Student: The target is the inner spore coat protein from Bacillales: MNYFQRNPAYYHTPYGTYNYWQYPNDQYPNRQNNVDVTIFSESLGAYRQLLKDASNVLNHLADSKTFAAQVMGAAQVSNQKEVDHLIKSLGVKSDFEVSYNPDGIHLKFWAHVKGSECCKLDMAIRWR

The starting nanobody is: QVQLVESGGGLVQVGGSLRLSCVVSGSFDEILMMGWYRQAPGKRREMVADIFGNGNTEYAGSVKGRFTISRDNAKKTSYLQMNNVKPEDTGVYYCRLLSPSTYWGQGTQVTVSS

Computed backbone of the complex, before any changes:
């Protein structure tokens, strides 16, 4: 049955573990040295906060029918100040906007890294 | 059952100060926000000040710099310190708790006289 599902560990050489990505002086080492992931890594961290904030809002809407009814009720009468107050009360740390229409609610979250917008999250949920 | 009881209302002279208190009793899950709203005769109830669970506050533009909302978590009480009051501050002041359900107090009258 088992030929070899070969993982790289089975092909050790006397000079240590090799694979084709580790050969000296191949075309790959210089490309790795030119990659700066600082902004990308910071943006990924910022995106984690967007997800935490969105999850917090989702959980309250999903776990409390009375909270959800208050948000939906305020939206139905176009009371934007009350909708904003309800969402703000959840302690969202990211910048956000809430918009809605008769079909649903949109929550948009975004963040900045080094003064530029790095990332955004748009959560759209139908009322019905 | 959750109950909110306001106190501290009454007559105050223009330019004077008044402190309102709202004591919360009963069982509730969490304090997301406590707030103060007011209603003058013939007008809709309007937000005056909010304090959120994280301690952040918001104020209506007409009271910013004159009113201060605060809370004492041990006493389950919110306070509205009203300074330099004006005739337009006259109305019934209502305490609000969001937990996540909304609860209202019965209101306390504030009348600003010259």
């Amino acid at each position: 049955m088992n030929y070899f599902q070969r993982n790289p560990a089975y092909y050790h050489t006397p000079y240590g573990t090799y694979n084709y990505w580790q050969y000296p002086n191949d075309q790959y080492p210089n490309r790795q040295n030119n990659v700066d992931v600082t902004i990308f890594s910071e943006s990924l961290g910022a995106y984690r906060q967007l997800l935490k904030d969105a999850s917090n809002v989702l959980n309250h809407l999903a776990d409390s029918k009375t909270f959800a009814a208050q948000v939906m009720g305020a939206a139905q009468v176009s009371n934007q100040k009350e909708v904003d107050h309800l969402i703000k009360s959840l302690g969202v740390k990211s910048d956000f906007e809430v918009s809605y229409n008769p079909d649903g609610i949109h929550l948009k979250f975004w963040a900045h890294v080094k003064g530029s917008e790095c990332c955004k999250l748009d959560m759209a949920i139908r009322w019905r | 059952q959750v109950q909110l009881v306001e106190s501290g209302g009454g007559l105050v002279q223009v330019g004077g100060s008044l402190r309102l208190s709202c004591v919360v009793s009963g069982s509730f899950d969490e304090i997301l926000m406590m707030g103060w709203y007011r209603q003058a005769p013939g007008k809709r109830r309007e937000m005056v000040a909010d304090i959120f669970g994280n301690g952040n506050t918001e104020y209506a533009g007409s009271v910013k710099g004159r009113f201060t909302i605060s809370r004492d978590n041990a006493k389950k009480t919110s306070y509205l310190q009203m300074n330099n009051v004006k005739p337009e501050d006259t109305g019934v002041y209502y305490c609000r708790l969001l937990s996540p359900s909304t609860y209202w107090g019965q209101g306390t009258q504030v009348t600003v006289s010259s």

Tutor: Every structure and every effect on binding discussed here is a computed prediction, not a measurement.

Student: Numbering sequentially along each chain, what does D50Y/F52Y/P100V do to the nanobody?

Tutor: Predicted binding is weaker, so the starting design remains our reference, the best so far. There, binder Asp50 in CDR2 hydrogen-bonds to target His85, and Phe52 rests against target Lys88 and Ser89. In CDR3, Pro100 lies against target Phe67 while its backbone hydrogen-bonds to target Gln70. The variant has no reliable placement, so the responsible substitution is unclear.

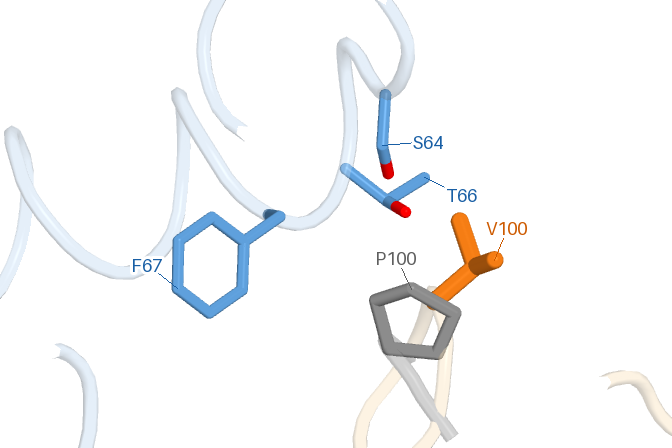
P100V is overlaid on the reference pose, with the old side chain gray, the new one orange, and target Ser64, Thr66 and Phe67 blue. These views use one predicted model apiece and draw its polar contacts as dashes; the description keeps to bonds found in a majority of the models.

Student: What about F52P/N54P/P100L?

Tutor: Predicted affinity decreases. Binder Phe52 and Pro100 are replaced again, along with Asn54, which only grazes target Gly91. Adding two prolines to CDR2 and removing one from CDR3 could reshape both loops, though the new pose is too uncertain to confirm that.

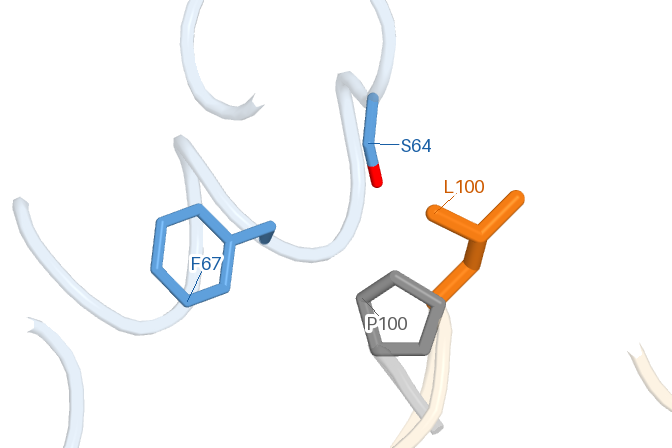
P100L is shown with target Ser64 and Phe67.

Student: How does N56I/L98V fare?

Tutor: It is a poorer predicted binder. In the reference, binder Asn56 has no stable partner, while Leu98 makes a hydrophobic contact with target Leu86. The shorter valine may not reach that far, but without a dependable pose the two substitutions cannot be separated.

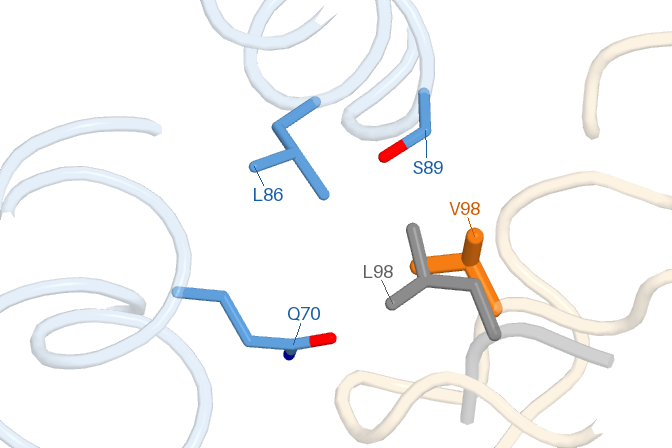
L98V appears beside target Gln70, Leu86 and Ser89.

Student: And D29E/F52T/S101I?

Tutor: Predicted binding is much stronger, and this design becomes the reference. In CDR1, Asp29 has no lasting contact, whereas Glu29, one carbon longer, hydrogen-bonds to target Ser64 and Thr66. The compact Thr52 sits against target Ser89 and Gly91, where phenylalanine meets Lys88 and Ser89. Ile101 trades serine's hydrogen bond to target Thr66 for packing against the same residue, whose methyl group may suit a nonpolar neighbour.

The wider interface shifts too. Binder Leu32 gains target Phe67, and binder Met33 gains target His85 and Lys88. Framework Met47 leaves His85, and binder Pro100 and Thr102 lose their hydrogen bonds to target Gln70. No single substitution can take the credit.

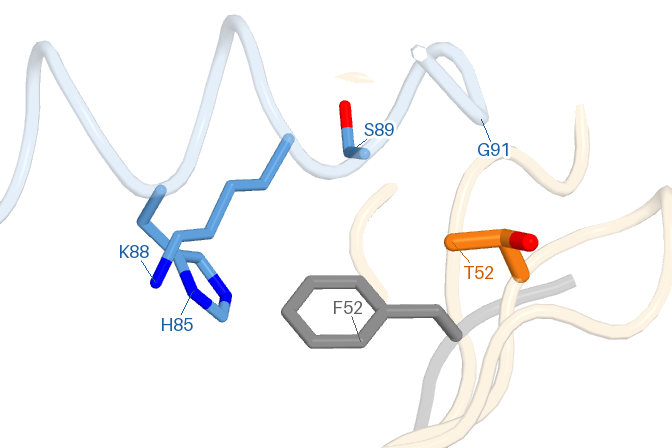
F52T is shown among target His85, Lys88, Ser89 and Gly91.

Student: What happens when E29K/R96I is added to that?

Tutor: Predicted affinity decreases sharply. Lysine reverses the charge at binder position 29 and cannot accept hydrogen bonds from target Ser64 and Thr66 as glutamate can. Isoleucine cannot reproduce binder Arg96's salt bridge to target Glu82 or its hydrogen bond to target His85. Either loss might matter, and the new contacts are unresolved.

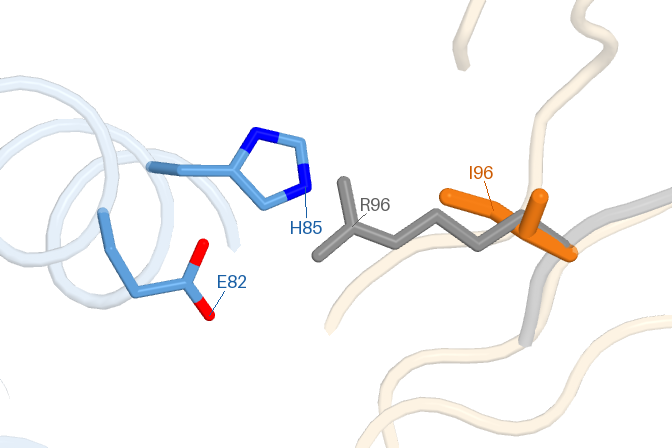
R96I is overlaid on the reference pose near target Glu82 and His85.

Student: What does D50N/T52L/I101L give?

Tutor: A much poorer predicted binder, with no settled pose. Binder Asp50 only brushes target His85 in this reference, so its contacts explain little. Leucine may be too bulky where Thr52 meets target Ser89 and Gly91, and its branching may fit target Thr66 less well than that of Ile101.

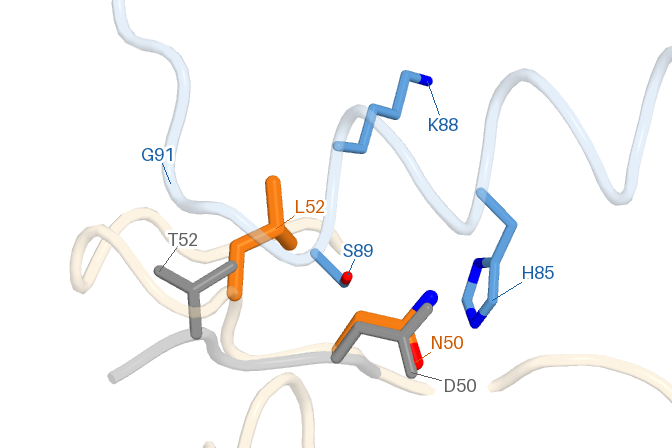
T52L and D50N are overlaid on the reference pose by target His85, Lys88, Ser89 and Gly91.

Student: How about L32G/P100M?

Tutor: Predicted binding is far weaker. Binder Leu32 nestles against target Phe67, Ser89 and Leu90, and binder Pro100 against target Thr66, Phe67 and Gln70. Glycine removes one side chain, and methionine replaces a rigid ring with a flexible chain. The variant cannot be placed reliably, but it plausibly covers the hydrophobic patch around Phe67 less well.

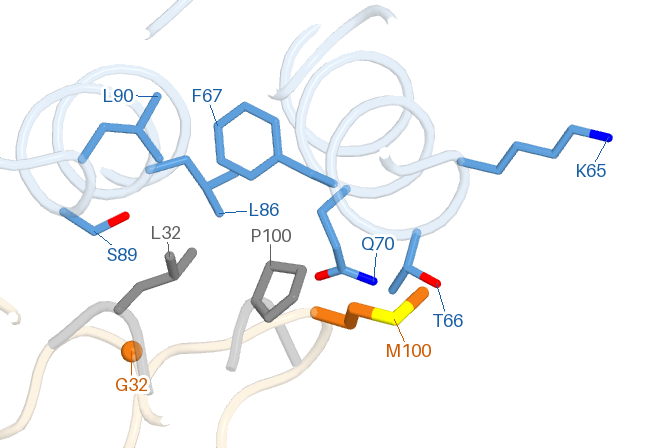
P100M and L32G are overlaid on the reference pose near target Thr66, Phe67, Gln70, Ser89 and Leu90.

Student: And E30P/R96Y/T102D?

Tutor: There is a large decrease in predicted affinity. Proline lacks the carboxylate of binder Glu30, which hydrogen-bonds to target His60. Tyrosine cannot keep Arg96's salt bridge to target Glu82, and replacing Thr102, which skims that glutamate, puts a negative charge nearby. Repulsion is possible, though no trustworthy pose shows it.

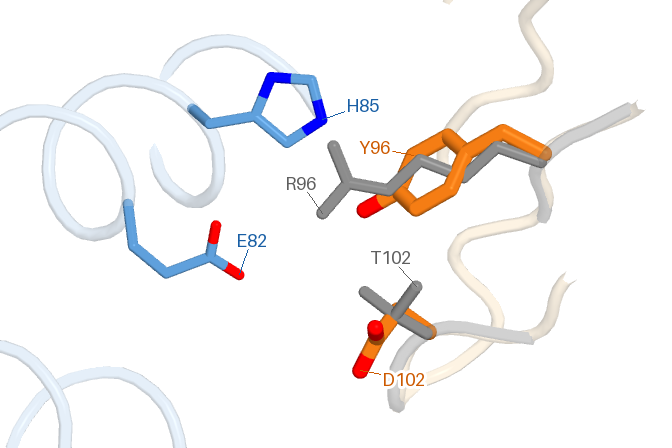
R96Y and T102D are overlaid on the reference pose beside target Glu82 and His85.

Student: What comes of N56I/E58D/R96T?

Tutor: Predicted affinity increases, making this the new reference. In the previous one, binder Asn56 touches target Gly91 and hydrogen-bonds to the backbone of Gly91 and Val92. Ile56 instead lies against target Gly91 and Lys93, perhaps using lysine's hydrocarbon stem. The shorter Asp58 keeps Glu58's salt bridge to target Lys88 and adds packing there, while binder Asp50 gains its own salt bridge to that lysine.

Thr96 gives up arginine's contacts with target Glu82 and His85, and Pro100 loses target Gln70. The gains in CDR2 may outweigh these losses, and the Glu82 salt bridge is evidently dispensable here.

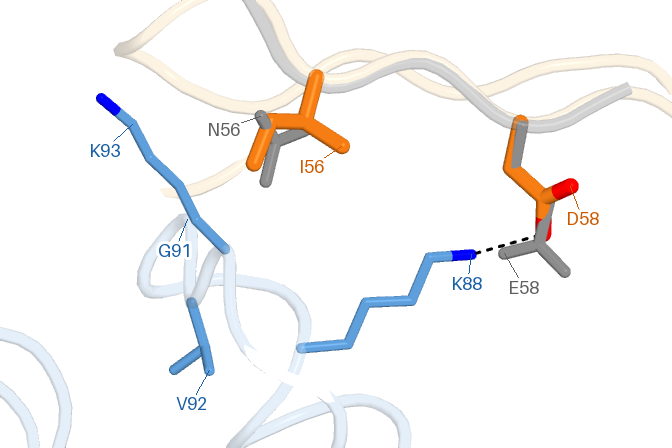
N56I and E58D are shown with target Lys88, Gly91, Val92 and Lys93.

Student: From there, what does T52Y/P100Q/T102E do?

Tutor: It makes predicted binding much weaker and leaves the pose uncertain. Tyrosine may crowd the spot where binder Thr52 meets target Ser89 and Gly91. Polar glutamine may be a poor stand-in for Pro100 against target Thr66 and Phe67, and binder position 102 again brings an acid near target Glu82.

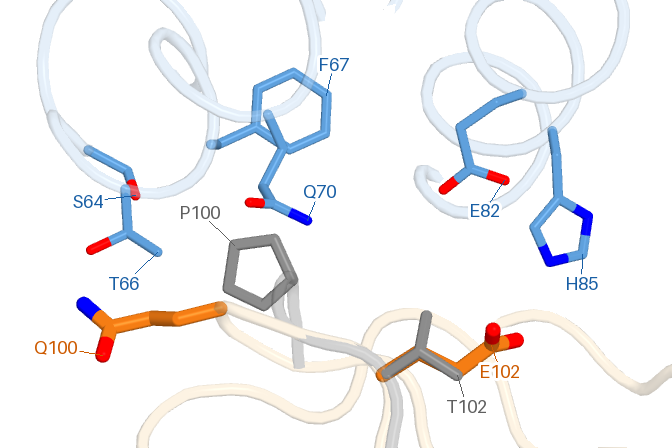
P100Q and T102E are overlaid on the reference pose near target Thr66, Phe67, Gln70 and Glu82.

Student: What about I56S/L98M/I101G?

Tutor: This design is a far poorer predicted binder. Serine shrinks the side chain facing target Gly91 and Lys93, glycine deletes the one facing target Thr66, and methionine reshapes the one facing target Leu86 and Ser89. Lost nonpolar packing is a reasonable guess, as no clear binding mode emerges.

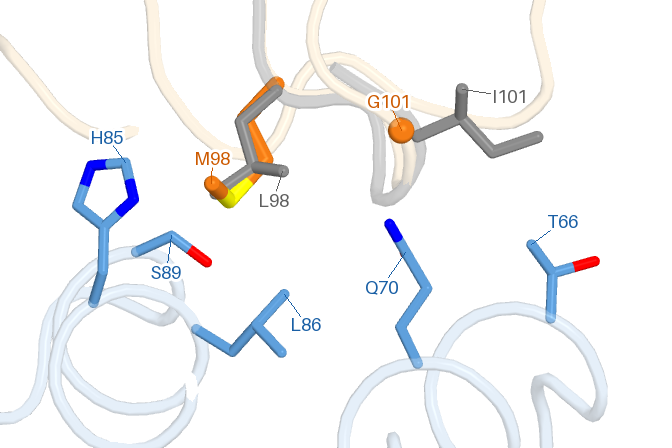
L98M and I101G appear with target Thr66, Gln70, His85, Leu86 and Ser89.

Student: And L32N/T52L/P100G?

Tutor: Predicted affinity falls steeply. Asparagine is near leucine's size but polar, an unlikely match for target Phe67 and Leu90. Glycine removes binder Pro100's ring from the same patch, and leucine again enlarges binder position 52. With the placement in doubt, any of these could contribute.

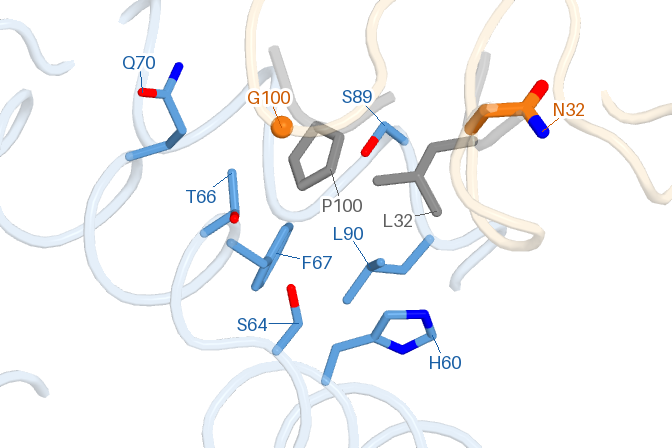
P100G and L32N are overlaid on the reference pose by target Thr66, Phe67, Ser89 and Leu90.

Student: How does L32S/I56H/L98T compare?

Tutor: Its predicted binding is much weaker than the reference's. Three aliphatic binder residues turn more polar: Leu32 by target Phe67 and Leu90, Ile56 by target Gly91 and Lys93, and Leu98 by target Leu86 and Ser89. That probably reduces hydrophobic burial, although the new contacts cannot be assigned.

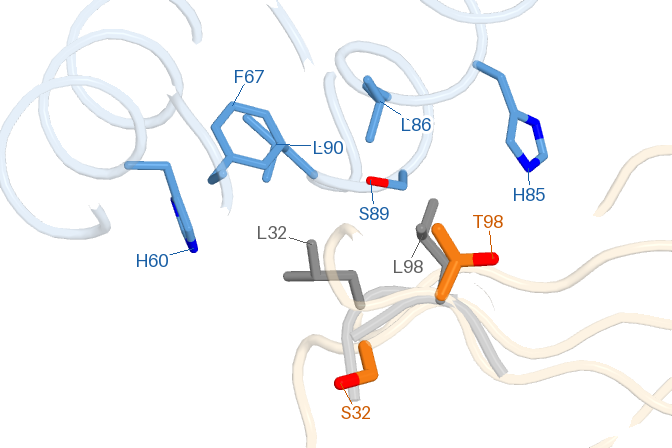
L32S and L98T are overlaid on the reference pose near target Phe67, Leu86, Ser89 and Leu90.

Student: What is the effect of L32I/M33Y?

Tutor: Predicted affinity decreases greatly, and no convincing pose remains. Isoleucine keeps binder position 32 hydrophobic but moves its branch toward the backbone. Tyrosine puts a rigid ring where the flexible Met33 lies along target His85, Lys88 and Ser89. Shape seems to matter, but the fault could lie at either position.

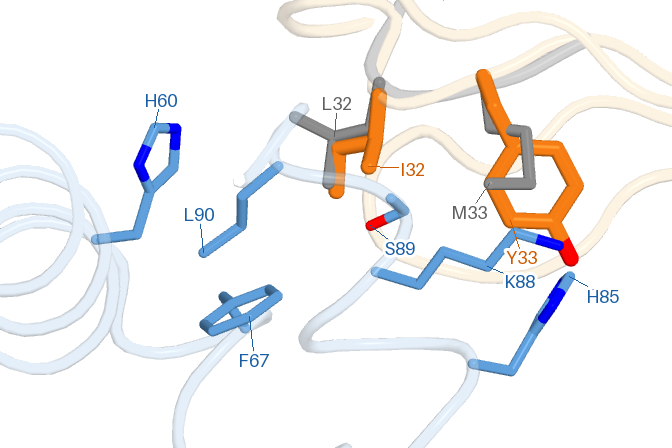
L32I and M33Y are overlaid on the reference pose beside target Phe67, His85, Lys88, Ser89 and Leu90.

Student: And I56V/L98V?

Tutor: This is a better predicted binder and takes over as the reference. Each side chain loses one carbon. Binder Val56 still meets target Gly91 and Lys93, while Val98 keeps target Ser89 but lets go of Leu86. These contacts do not explain the gain. L98V also appears in the weaker N56I/L98V design, so its effect may depend on the surrounding sequence.

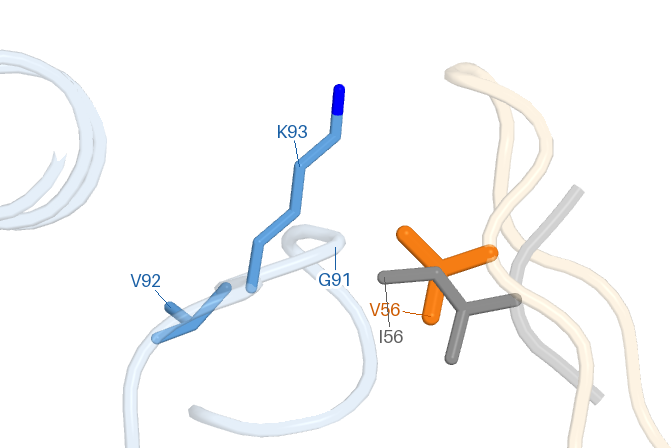
I56V is shown with target Gly91, Val92 and Lys93.

Student: What does L32R/M33Y/D50N do?

Tutor: Predicted binding becomes far weaker, so the reference stands. Arginine brings a charge toward target Phe67 and Leu90, tyrosine adds bulk by target His85 and Ser89, and neutral asparagine cannot keep binder Asp50's salt bridge to target Lys88. Each is a plausible cost, but the pose is too doubtful to choose among them.

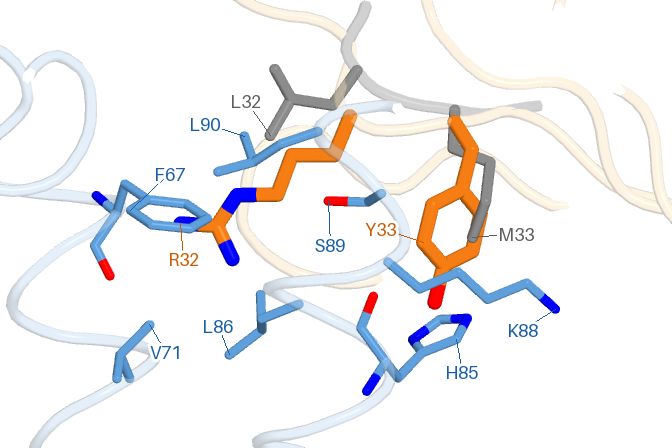
L32R and M33Y are overlaid on the reference pose among target Phe67, His85, Lys88, Ser89 and Leu90.

Student: Which design is best overall?

Tutor: The one carrying D29E/F52T/N56V/E58D/R96T/L98V/S101I. Its predicted binding is much stronger than the starting nanobody's, and its interface is modelled with confidence. Its sequence is: QVQLVESGGGLVQVGGSLRLSCVVSGSFEEILMMGWYRQAPGKRREMVADITGNGVTDYAGSVKGRFTISRDNAKKTSYLQMNNVKPEDTGVYYCTLVSPITYWGQGTQVTVSS

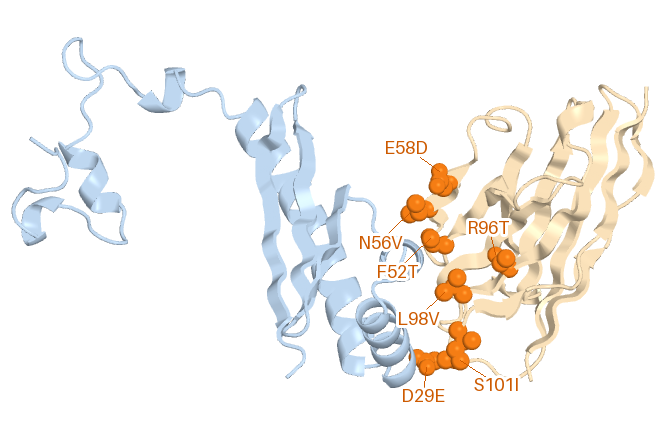
The whole final complex shows the target in pale blue and the binder in pale orange, with side chains that differ from the start as orange spheres.

Student: So what does this target want from a binder?

Tutor: The predictions favor nonpolar cover for target Thr66, Phe67 and Leu90, supplied by binder Leu32, Pro100 and Ile101, with Met33 along target His85 and Ser89. Compact side chains, binder Thr52, Val56 and Val98, suit the stretch from target Ser89 to Lys93. Acidic residues provide polar anchors: binder Asp50 and Asp58 pair with target Lys88, Glu29 reaches target Ser64 and Thr66, and Glu30 reaches target His60. Binder Asn54 adds a hydrogen bond to the backbone of target Gly91.

They disfavor designs that replace binder Leu32 or Pro100, put tyrosine at 33, enlarge Thr52, remove the acids at 29, 30 or 50, or add one at 102. Because every design combines substitutions, these are patterns across designs, and the cost of each alone remains uncertain.